User: What surface of this bacterial toxin does the antibody Fv cover?

Target: MQKVDFNDVMVAINRGNILDIVHHPQRKKYPNQRIFIIQINQYAYLVPFIEDEEKIFLKTIYPSRKATKDYIINK

Starting Fv: VH: EVQLVESGGGLVQPGRSLRLSCAASGFTISESSMHWARQVPGKGLEWVSGISAEGDITEYADSVKGRFAMSRDNAKNSLYLEMNSLRTEDTALYYCAKTREFDISSIPLGLGVWGQGTTVTVSS VL: DIQMTQSPSSLSASVGDRVTITCRASQSIENRLSWYQQKPGKAPKLLINSYILLFSGVPPWFSGSGSGTDFTLTISSLQPEDFATYYCQQLQGPIATFGQGTKVEIK

Predicted complex (target, then binder):
């Protein structure tokens, strides 16, 4: 079973396959964190990140059935 | 605090030379692509030159190629622009700027940090 | 050489208006286009990174779209603080090119 890694994320971003960018739903706990919603192979992945003036720091990658439904299937 | 501060501007006659400096603080200058841009007051932005993060590739706008030389000094965390054979058309406010990148790649995302600029006036 | 052409060069608008600024590249730049805002006497401020990413702290009424050669910056509801000049820019490695700018003025 292939796992999606950050190289796959960077390829998807480079191709413009960003479906949305949202704030972390726990705004009190993560006030400065946003989430890329990225399409890879017809599936949506959430990639939380933080940023400063110099860089965007990617935190992790997880697949999302809900985002796949909302952004890809029900589009 | 991430900051870029330009200096070295002034009034100079056509055909003369001038050296601009850009001092960086809050980050290491060799970790990002660095750029010079300029702007005539009331006019648009013009890219002048860029240097890769590794420092091995420099590129110049056609209007300055052969006359300007960009370099950096990692020990002083500073960027330089040597401007030779100056023309009245080179009169402008000169900015230095730093790219943003993803933490896992060197793909530039845009010029995220800018200095305040230093003014160069080339006039008889 | 890649040339960037913005349209319009200037426009007048009222608070609350939807404003659309376009940028055309002379050849495909894929998603390597950024947008900047500049107010008089200030350095440019990055609004949209390459790959259609809003810079942190940019208001949600800004958006970017497009790929290849044709790109659009949209201000869905113009605010008083949004009267400024806007630039597109392509950036690939150590090479960049700005558009000529679009001045957004109060009507």
């Amino acid at each position: 079973m292939q796992k999606v890694d950050f190289n796959d994320v960077m390829v998807a971003i480079n191709r413009g396959n960003i479906l949305d960018i949202v704030h972390h739903p726990q705004r009190k706990k993560y006030p400065n964190q946003r989430i890329f919603i990225i399409q890879i192979n017809q599936y949506a992945y959430l990639v939380p990140f933080i940023e400063d003036e110099e860089k965007i720091f990617l935190k992790t990658i997880y697949p999302s059935r809900k985002a796949t439904k909302d952004y890809i299937i029900n589009k | 605090e991430v900051q870029l501060v330009e200096s070295g501007g002034g009034l100079v006659q056509p055909g003369r030379s001038l050296r601009l400096s850009c001092a960086a603080s809050g980050f290491t200058i060799s970790e990002s692509s660095m750029h010079w841009a300029r702007q005539v007051p009331g006019k648009g932005l013009e890219w002048v030159s860029g240097i890769s993060a590794e420092g091995d590739i420099t590129e110049y706008a056609d209007s300055v190629k052969g006359r300007f030389a960009m370099s950096r000094d990692n020990a002083k965390n500073s960027l330089y622009l040597e401007m030779n054979s100056l023309r009245t058309e080179d009169t402008a406010l000169y900015y230095c700027a730093k790219t943003r990148e993803f933490d896992i790649s060197s793909i530039p995302l845009g010029l995220g940090v800018w200095g305040q600029g230093t003014t160069v006036t080339v006039s008889s | 050489d890649i040339q960037m052409t913005q349209s319009p060069s200037s426009l007048s608008a009222s608070v609350g208006d939807r404003v659309t600024i376009t940028c055309r590249a002379s050849q495909s730049i894929e998603n390597r286009l950024s947008w900047y805002q500049q107010k008089p006497g200030k350095a440019p401020k990055l609004l949209i990174n390459s790959y259609i990413l809003l810079f942190s702290g940019v208001p949600p009424w800004f958006s970017g779209s497009g790929s290849g050669t044709d790109f659009t910056l949209t201000i869905s509801s113009l605010q008083p603080e949004d009267f400024a000049t806007y630039y597109c820019q392509q950036l690939q490695g150590p090479i960049a090119t700005f558009g000529q700018g679009t001045k957004v003025e109060i009507k």

Reply: It covers a hydrophobic patch formed by target Phe6, Met10, Ile13, Phe36, Ile56 and Leu58, plus a neighboring acidic turn running from Glu51 to Glu54. The heavy chain (HC) lies along the strand after that turn with CDR-H3, while the light chain (LC) reaches target Asn14, Ile21 and Arg34 with CDR-L2. Numbering is sequential along each chain. All structures and mutation effects here come from computed predictions, not measurements.

User: Take the starting design as the reference, the best so far. What does HC Arg100→Met do?

Reply: Arg100 forms a salt bridge with target Glu51, hydrogen-bonds to the backbone of Asp52 and Glu53, and touches Glu54 and Ile56. The variant ranks about level with the reference. Methionine lies against target Glu51, Glu54 and Lys55, so a long, flexible side chain may compensate for the lost polar bonds.

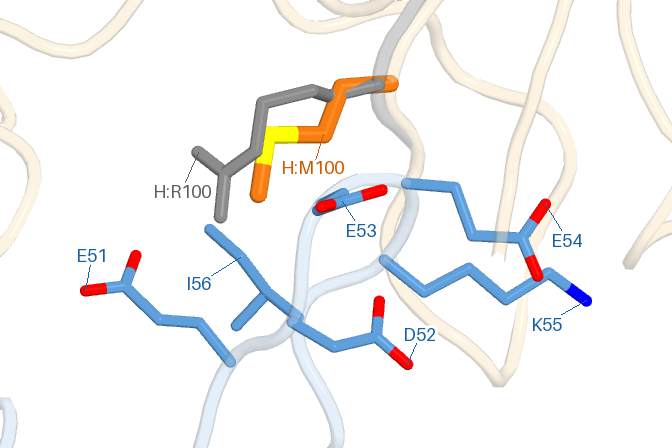
HC Arg100→Met beside target Glu51 through Ile56, with the old side chain gray, the new one orange and target residues blue. Only one of the repeated predictions is pictured each time, with dashes for its possible hydrogen bonds; a bond that most other predictions lack is treated as absent in the text.

User: And HC Thr99→Tyr?

Reply: Thr99 only grazes target Glu54. Predicted binding is essentially unchanged. Tyrosine makes the same marginal contact, suggesting that its ring finds little to engage.

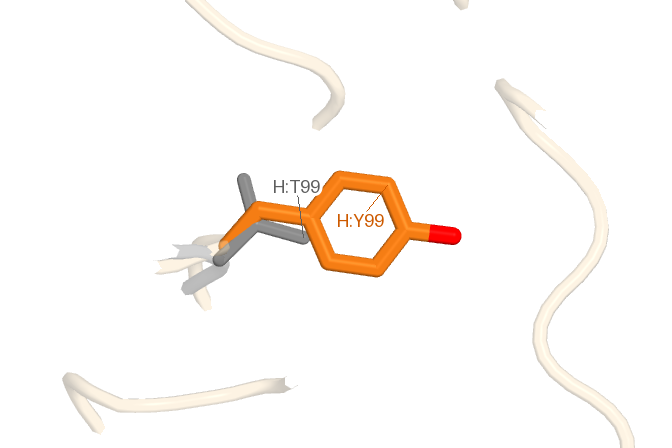
HC Thr99→Tyr, with no target residue near enough to be drawn.

User: What about HC Glu101→Thr?

Reply: Glu101 forms backbone-to-backbone hydrogen bonds with target Glu54 and Ile56. This variant is predicted to bind much more tightly and becomes the reference. Threonine keeps both bonds, and HC Val113 gains contact with target Glu54. The likely benefit is removing a negative charge near the acidic turn, and threonine's branched side chain also suits an extended backbone.

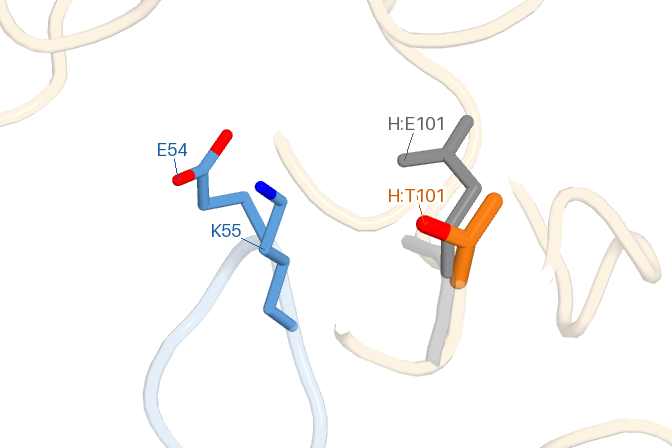
HC Glu101→Thr near target Glu54 and Lys55.

User: How does LC Leu54→Pro/Phe55→Ala fare?

Reply: Leu54 hydrogen-bonds through its backbone to target Arg34, and Phe55 rests against Glu53. The pair is computed to be roughly neutral, so the reference stays. Proline preserves the backbone bond, while alanine just brushes Arg34. Neither original side chain seems essential.

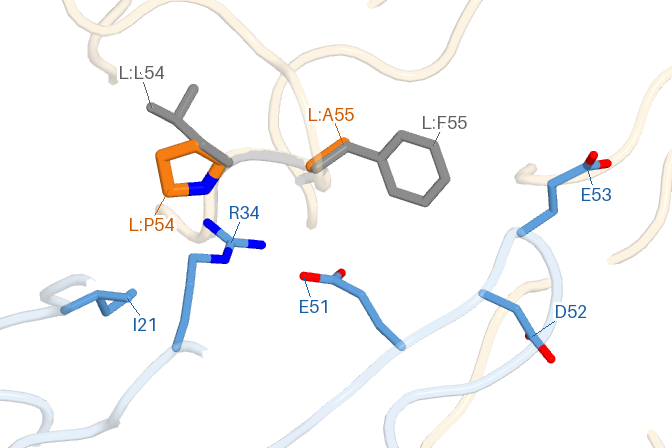
LC Leu54→Pro/Phe55→Ala near target Ile21, Arg34 and Glu51 through Glu53.

User: What happens with HC Arg100→Ser/LC Tyr51→Gly?

Reply: Arg100 spans the target's acidic turn, and Tyr51 hydrogen-bonds to Asn14. The variant ranks far lower. Serine still reaches the Glu53 backbone and Glu54 but loses the Glu51 salt bridge, and glycine makes no lasting contact. Shrinking both side chains probably strips away too much interface, though their shares cannot be separated.

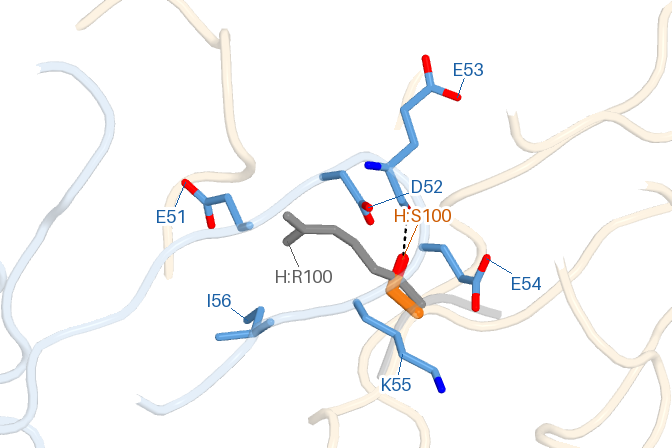
HC Arg100→Ser beside target Glu51 through Ile56.

User: And HC Thr101→Asp?

Reply: Thr101 pairs its backbone with target Glu54 and Ile56. The mutation is computed to be strongly unfavorable. Those bonds survive, but HC Phe27 loses contact with target Glu54, and LC Phe55 with Glu53. Both acidic residues at position 101 fall well below threonine, which points to repulsion from the turn.

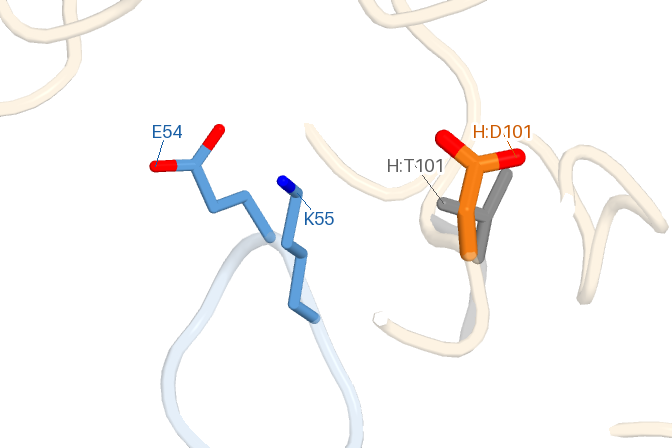
HC Thr101→Asp near target Glu54 and Lys55.

User: What does HC Ile104→Val/LC Tyr51→Phe do?

Reply: Ile104 sits against target Phe6, Met10 and Leu58, while Tyr51 touches and hydrogen-bonds to Asn14. The variant is predicted to bind more tightly, and both mutations enter the reference. Valine retains all three hydrophobic partners, and phenylalanine stays against Asn14 without the hydrogen bond. That bond appears dispensable, but the contacts don't explain the gain or show which mutation supplies it.

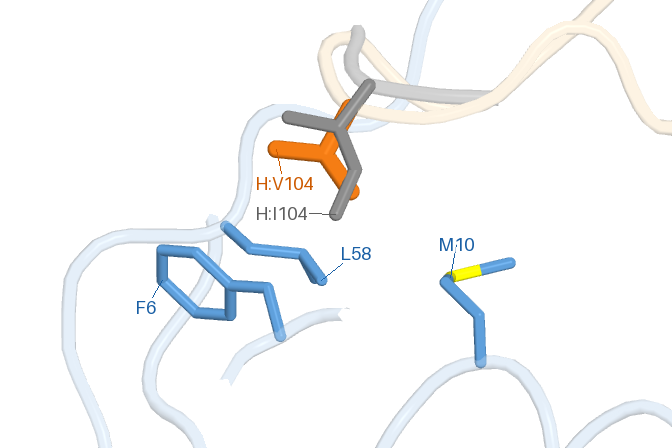
HC Ile104→Val against target Phe6, Met10 and Leu58.

User: How about LC Phe55→Gln/Ser56→Glu?

Reply: In the reference, both residues skim target Arg34, and Ser56 also skims Glu51. This pair ranks lower. Glutamine stays marginal, while glutamate forms a salt bridge with Arg34 but also approaches target Glu51. Repulsion between the like charges may outweigh the new bridge.

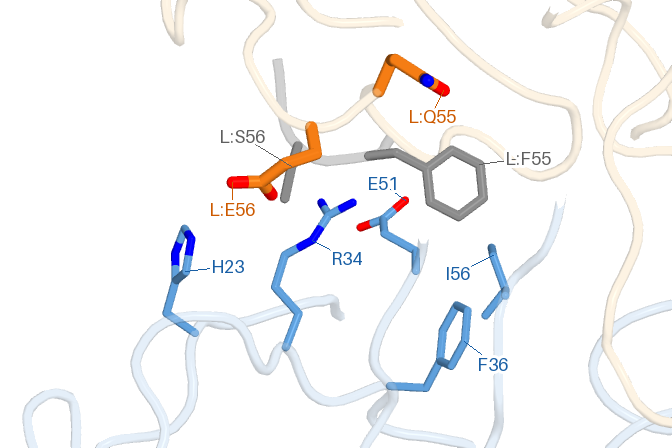
LC Phe55→Gln/Ser56→Glu near target His23, Arg34, Phe36, Glu51 and Ile56.

User: And HC Arg100→Tyr/LC Phe55→Leu?

Reply: Arg100 bonds to target Glu51 and the turn's backbone, whereas Phe55 lightly touches Arg34. The prediction is that this variant binds more weakly. Tyrosine hydrogen-bonds to Glu51 and contacts Glu53 through Ile56 but loses the backbone bonds, and leucine remains peripheral. A rigid ring may follow the turn less well than a flexible chain, although leucine could contribute too.

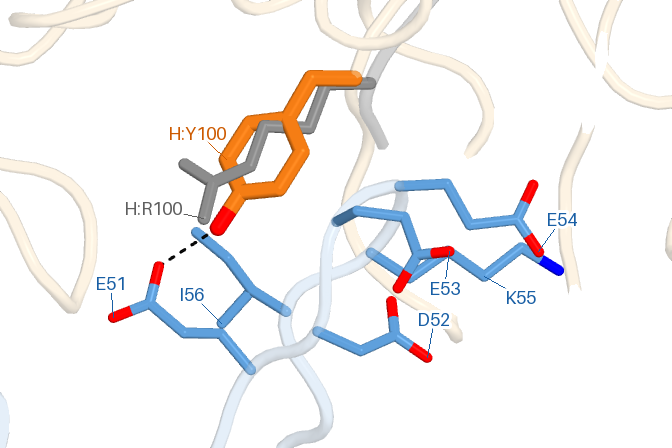
HC Arg100→Tyr beside target Glu51 through Ile56.

User: What comes of HC Lys98→Gln/Gly112→Met?

Reply: Lys98 makes a salt bridge with target Glu54 in the reference, and Gly112 grazes Glu53. Together the mutations are computed to be very unfavorable. Glutamine loses the bridge, and methionine meets target Glu53 while HC Arg100 loses its hold on that residue. Both lost charge pairing and crowding are plausible causes.

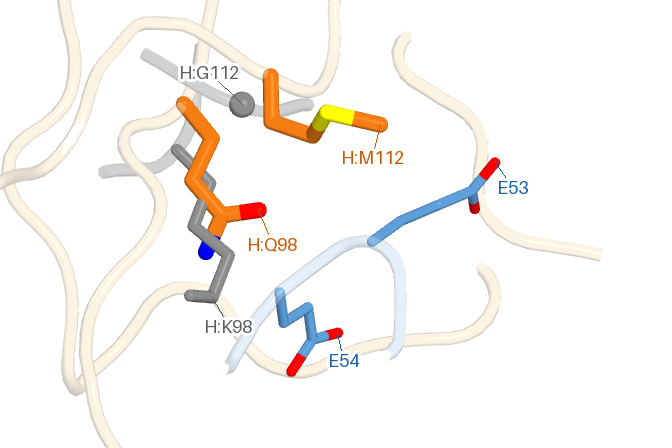
HC Lys98→Gln/Gly112→Met near target Glu53 and Glu54.

User: What about LC Arg32→Tyr?

Reply: Arg32 has no persistent contact with the target. The ranking hardly moves, and the reference stays. Tyrosine adds a hydrogen bond to target Asn14, which may gain little over the bonds both groups can make with water.

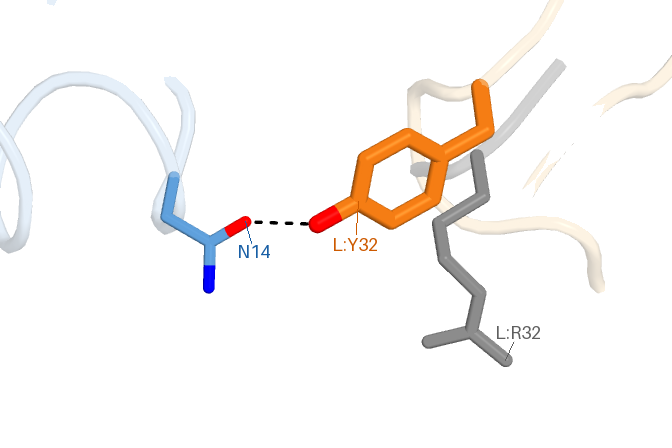
LC Arg32→Tyr near target Asn14.

User: And HC Lys98→Val/LC Leu54→Ser?

Reply: Lys98 pairs with target Glu54, and Leu54 now only brushes Arg34. This variant is predicted to bind more weakly. Serine hydrogen-bonds to Arg34, but valine scarcely reaches Glu54. Both variants lacking Lys98 fall behind, suggesting its charge matters, though each carries a second mutation.

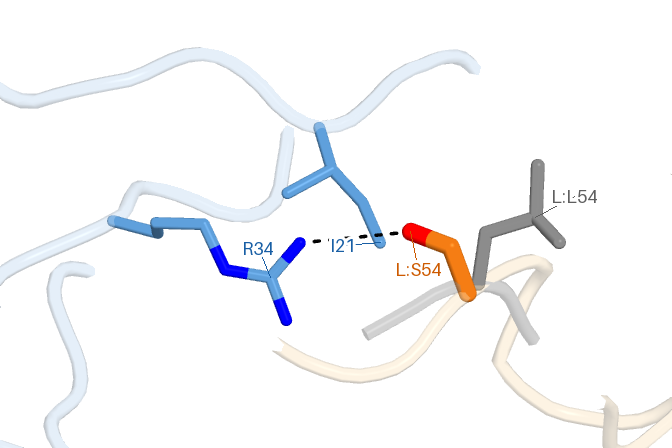
LC Leu54→Ser near target Ile21 and Arg34.

User: How does HC Arg100→Gly/Phe102→Val do?

Reply: Arg100 grips the target's turn, and Phe102 nestles among Met10, Ile13, Phe36, Ile56 and Leu58. The variant ranks far below the reference. The prediction settles on no reliable binding arrangement, so new contacts cannot be described. Shortening two heavily engaged side chains presumably removes too much support.

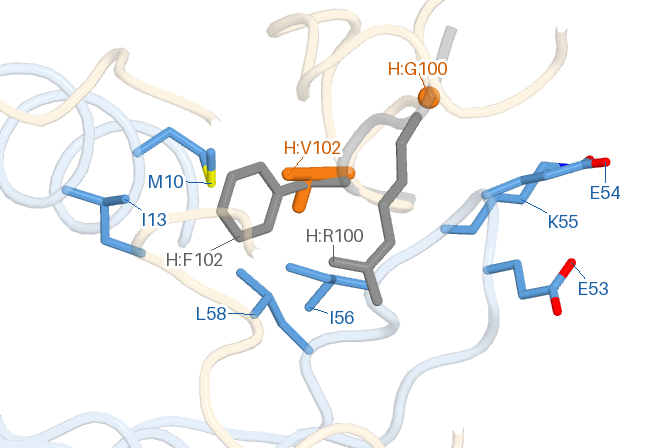
HC Arg100→Gly/Phe102→Val with target Met10, Ile13, Glu53 through Ile56, and Leu58.

User: What does HC Asp103→Val/LC Asn31→Gln do?

Reply: Asp103 pairs its backbone with target Ile56, touches Phe57 and hydrogen-bonds to the Leu58 backbone, while Asn31 skims Asn14 and Gly16. Much weaker binding is predicted. Glutamine contacts Gly16, and valine keeps the Ile56 pairing and touches Lys55 and Phe57. However, the bond to Leu58 disappears, as does the contact between HC Val104 and Leu58. Aspartate may therefore pin this end of the loop, though it is not tested alone.

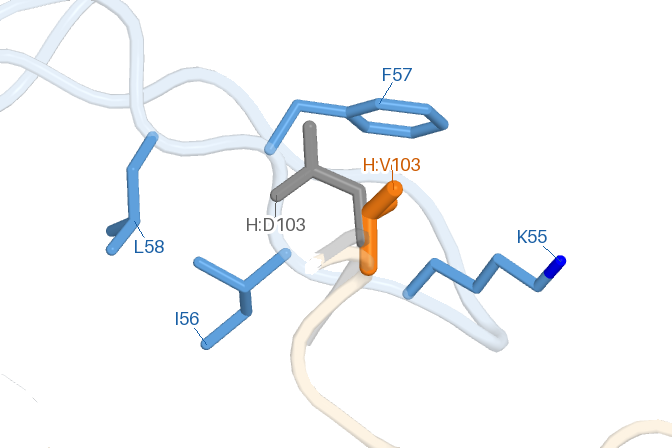
HC Asp103→Val beside target Lys55 through Leu58.

User: And HC Arg100→Trp/Asp103→Tyr?

Reply: Arg100 bonds to the target's turn, and Asp103 to the strand at Ile56 and Leu58. The combination is computed to be highly unfavorable. The Fv's placement is too uncertain to assign contacts. Two bulky rings may be hard to accommodate where the loop runs so close to the target's backbone.

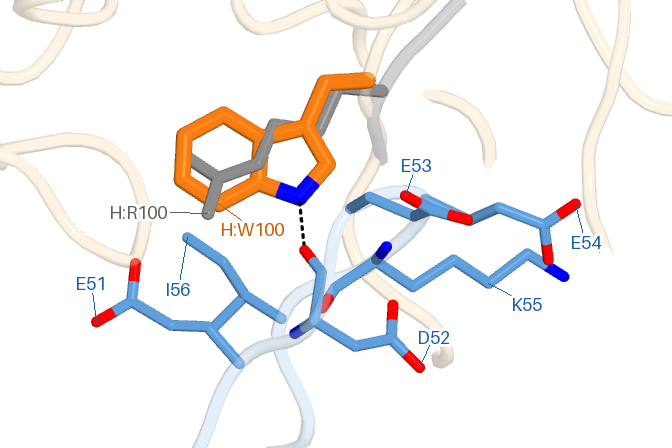
HC Arg100→Trp with target Glu51 through Ile56.

User: What about LC Ile52→Asn/Leu53→Ile?

Reply: Neither residue holds a consistent target contact in the reference, although Leu53 touches Ile21 and Phe36 in the starting design. The variant ranks higher and becomes the reference. Asn52 makes no stable contact, but Ile53 settles against target Ile18, Ile21 and Phe36, and LC Phe51 gains Ile13. A closer hydrophobic fit is the likely reason, though asparagine could help by reshaping the loop.

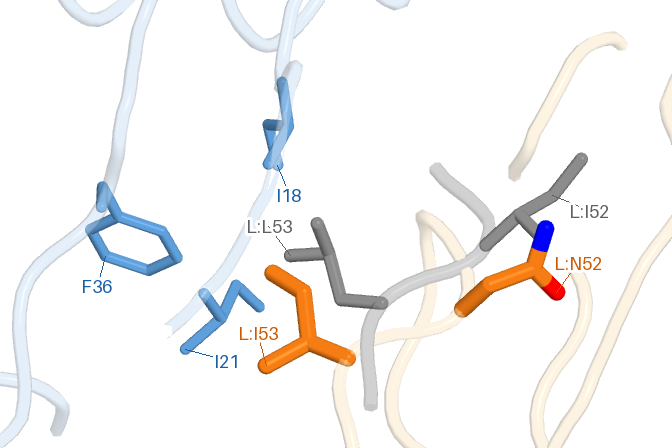
LC Ile52→Asn/Leu53→Ile near target Ile18, Ile21 and Phe36.

User: Which design is best overall?

Reply: It is the one carrying HC Glu101→Thr/Ile104→Val and LC Tyr51→Phe/Ile52→Asn/Leu53→Ile. It is predicted to bind much more tightly than the starting Fv, with a confidently modelled interface.

Final Fv: VH: EVQLVESGGGLVQPGRSLRLSCAASGFTISESSMHWARQVPGKGLEWVSGISAEGDITEYADSVKGRFAMSRDNAKNSLYLEMNSLRTEDTALYYCAKTRTFDVSSIPLGLGVWGQGTTVTVSS VL: DIQMTQSPSSLSASVGDRVTITCRASQSIENRLSWYQQKPGKAPKLLINSFNILFSGVPPWFSGSGSGTDFTLTISSLQPEDFATYYCQQLQGPIATFGQGTKVEIK

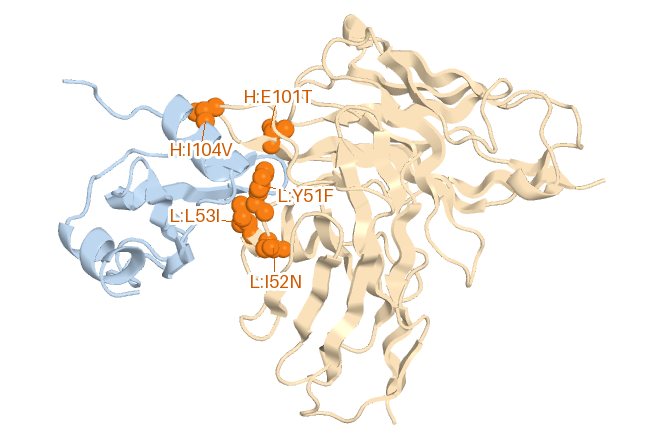
The whole final complex, with the target pale blue, the Fv pale orange and side chains that differ from the start as orange spheres.

User: So what does this target want from a binder?

Reply: The predictions favor a CDR-H3 that pairs its backbone with target Glu54 and Ile56, with uncharged threonine at HC 101, the clearest single gain. Beside the acidic turn they favor lysine at HC 98 and a long, flexible side chain at HC 100, either arginine or methionine. Aspartate at HC 103 supplies a bond to the target's Leu58 backbone.

Over the hydrophobic patch they favor nonpolar side chains: phenylalanine at HC 102 and LC 51, valine at HC 104 and isoleucine at LC 53. Much of that evidence comes from paired mutations, so individual contributions remain uncertain.

They disfavor acidic residues at HC 101 and, less certainly, at LC 56. Combinations that put tiny or aromatic side chains at HC 100, replace HC Asp103 or enlarge HC Gly112 also rank lower, and extra polar bonds to target Asn14 or Arg34 bring no evident predicted gain.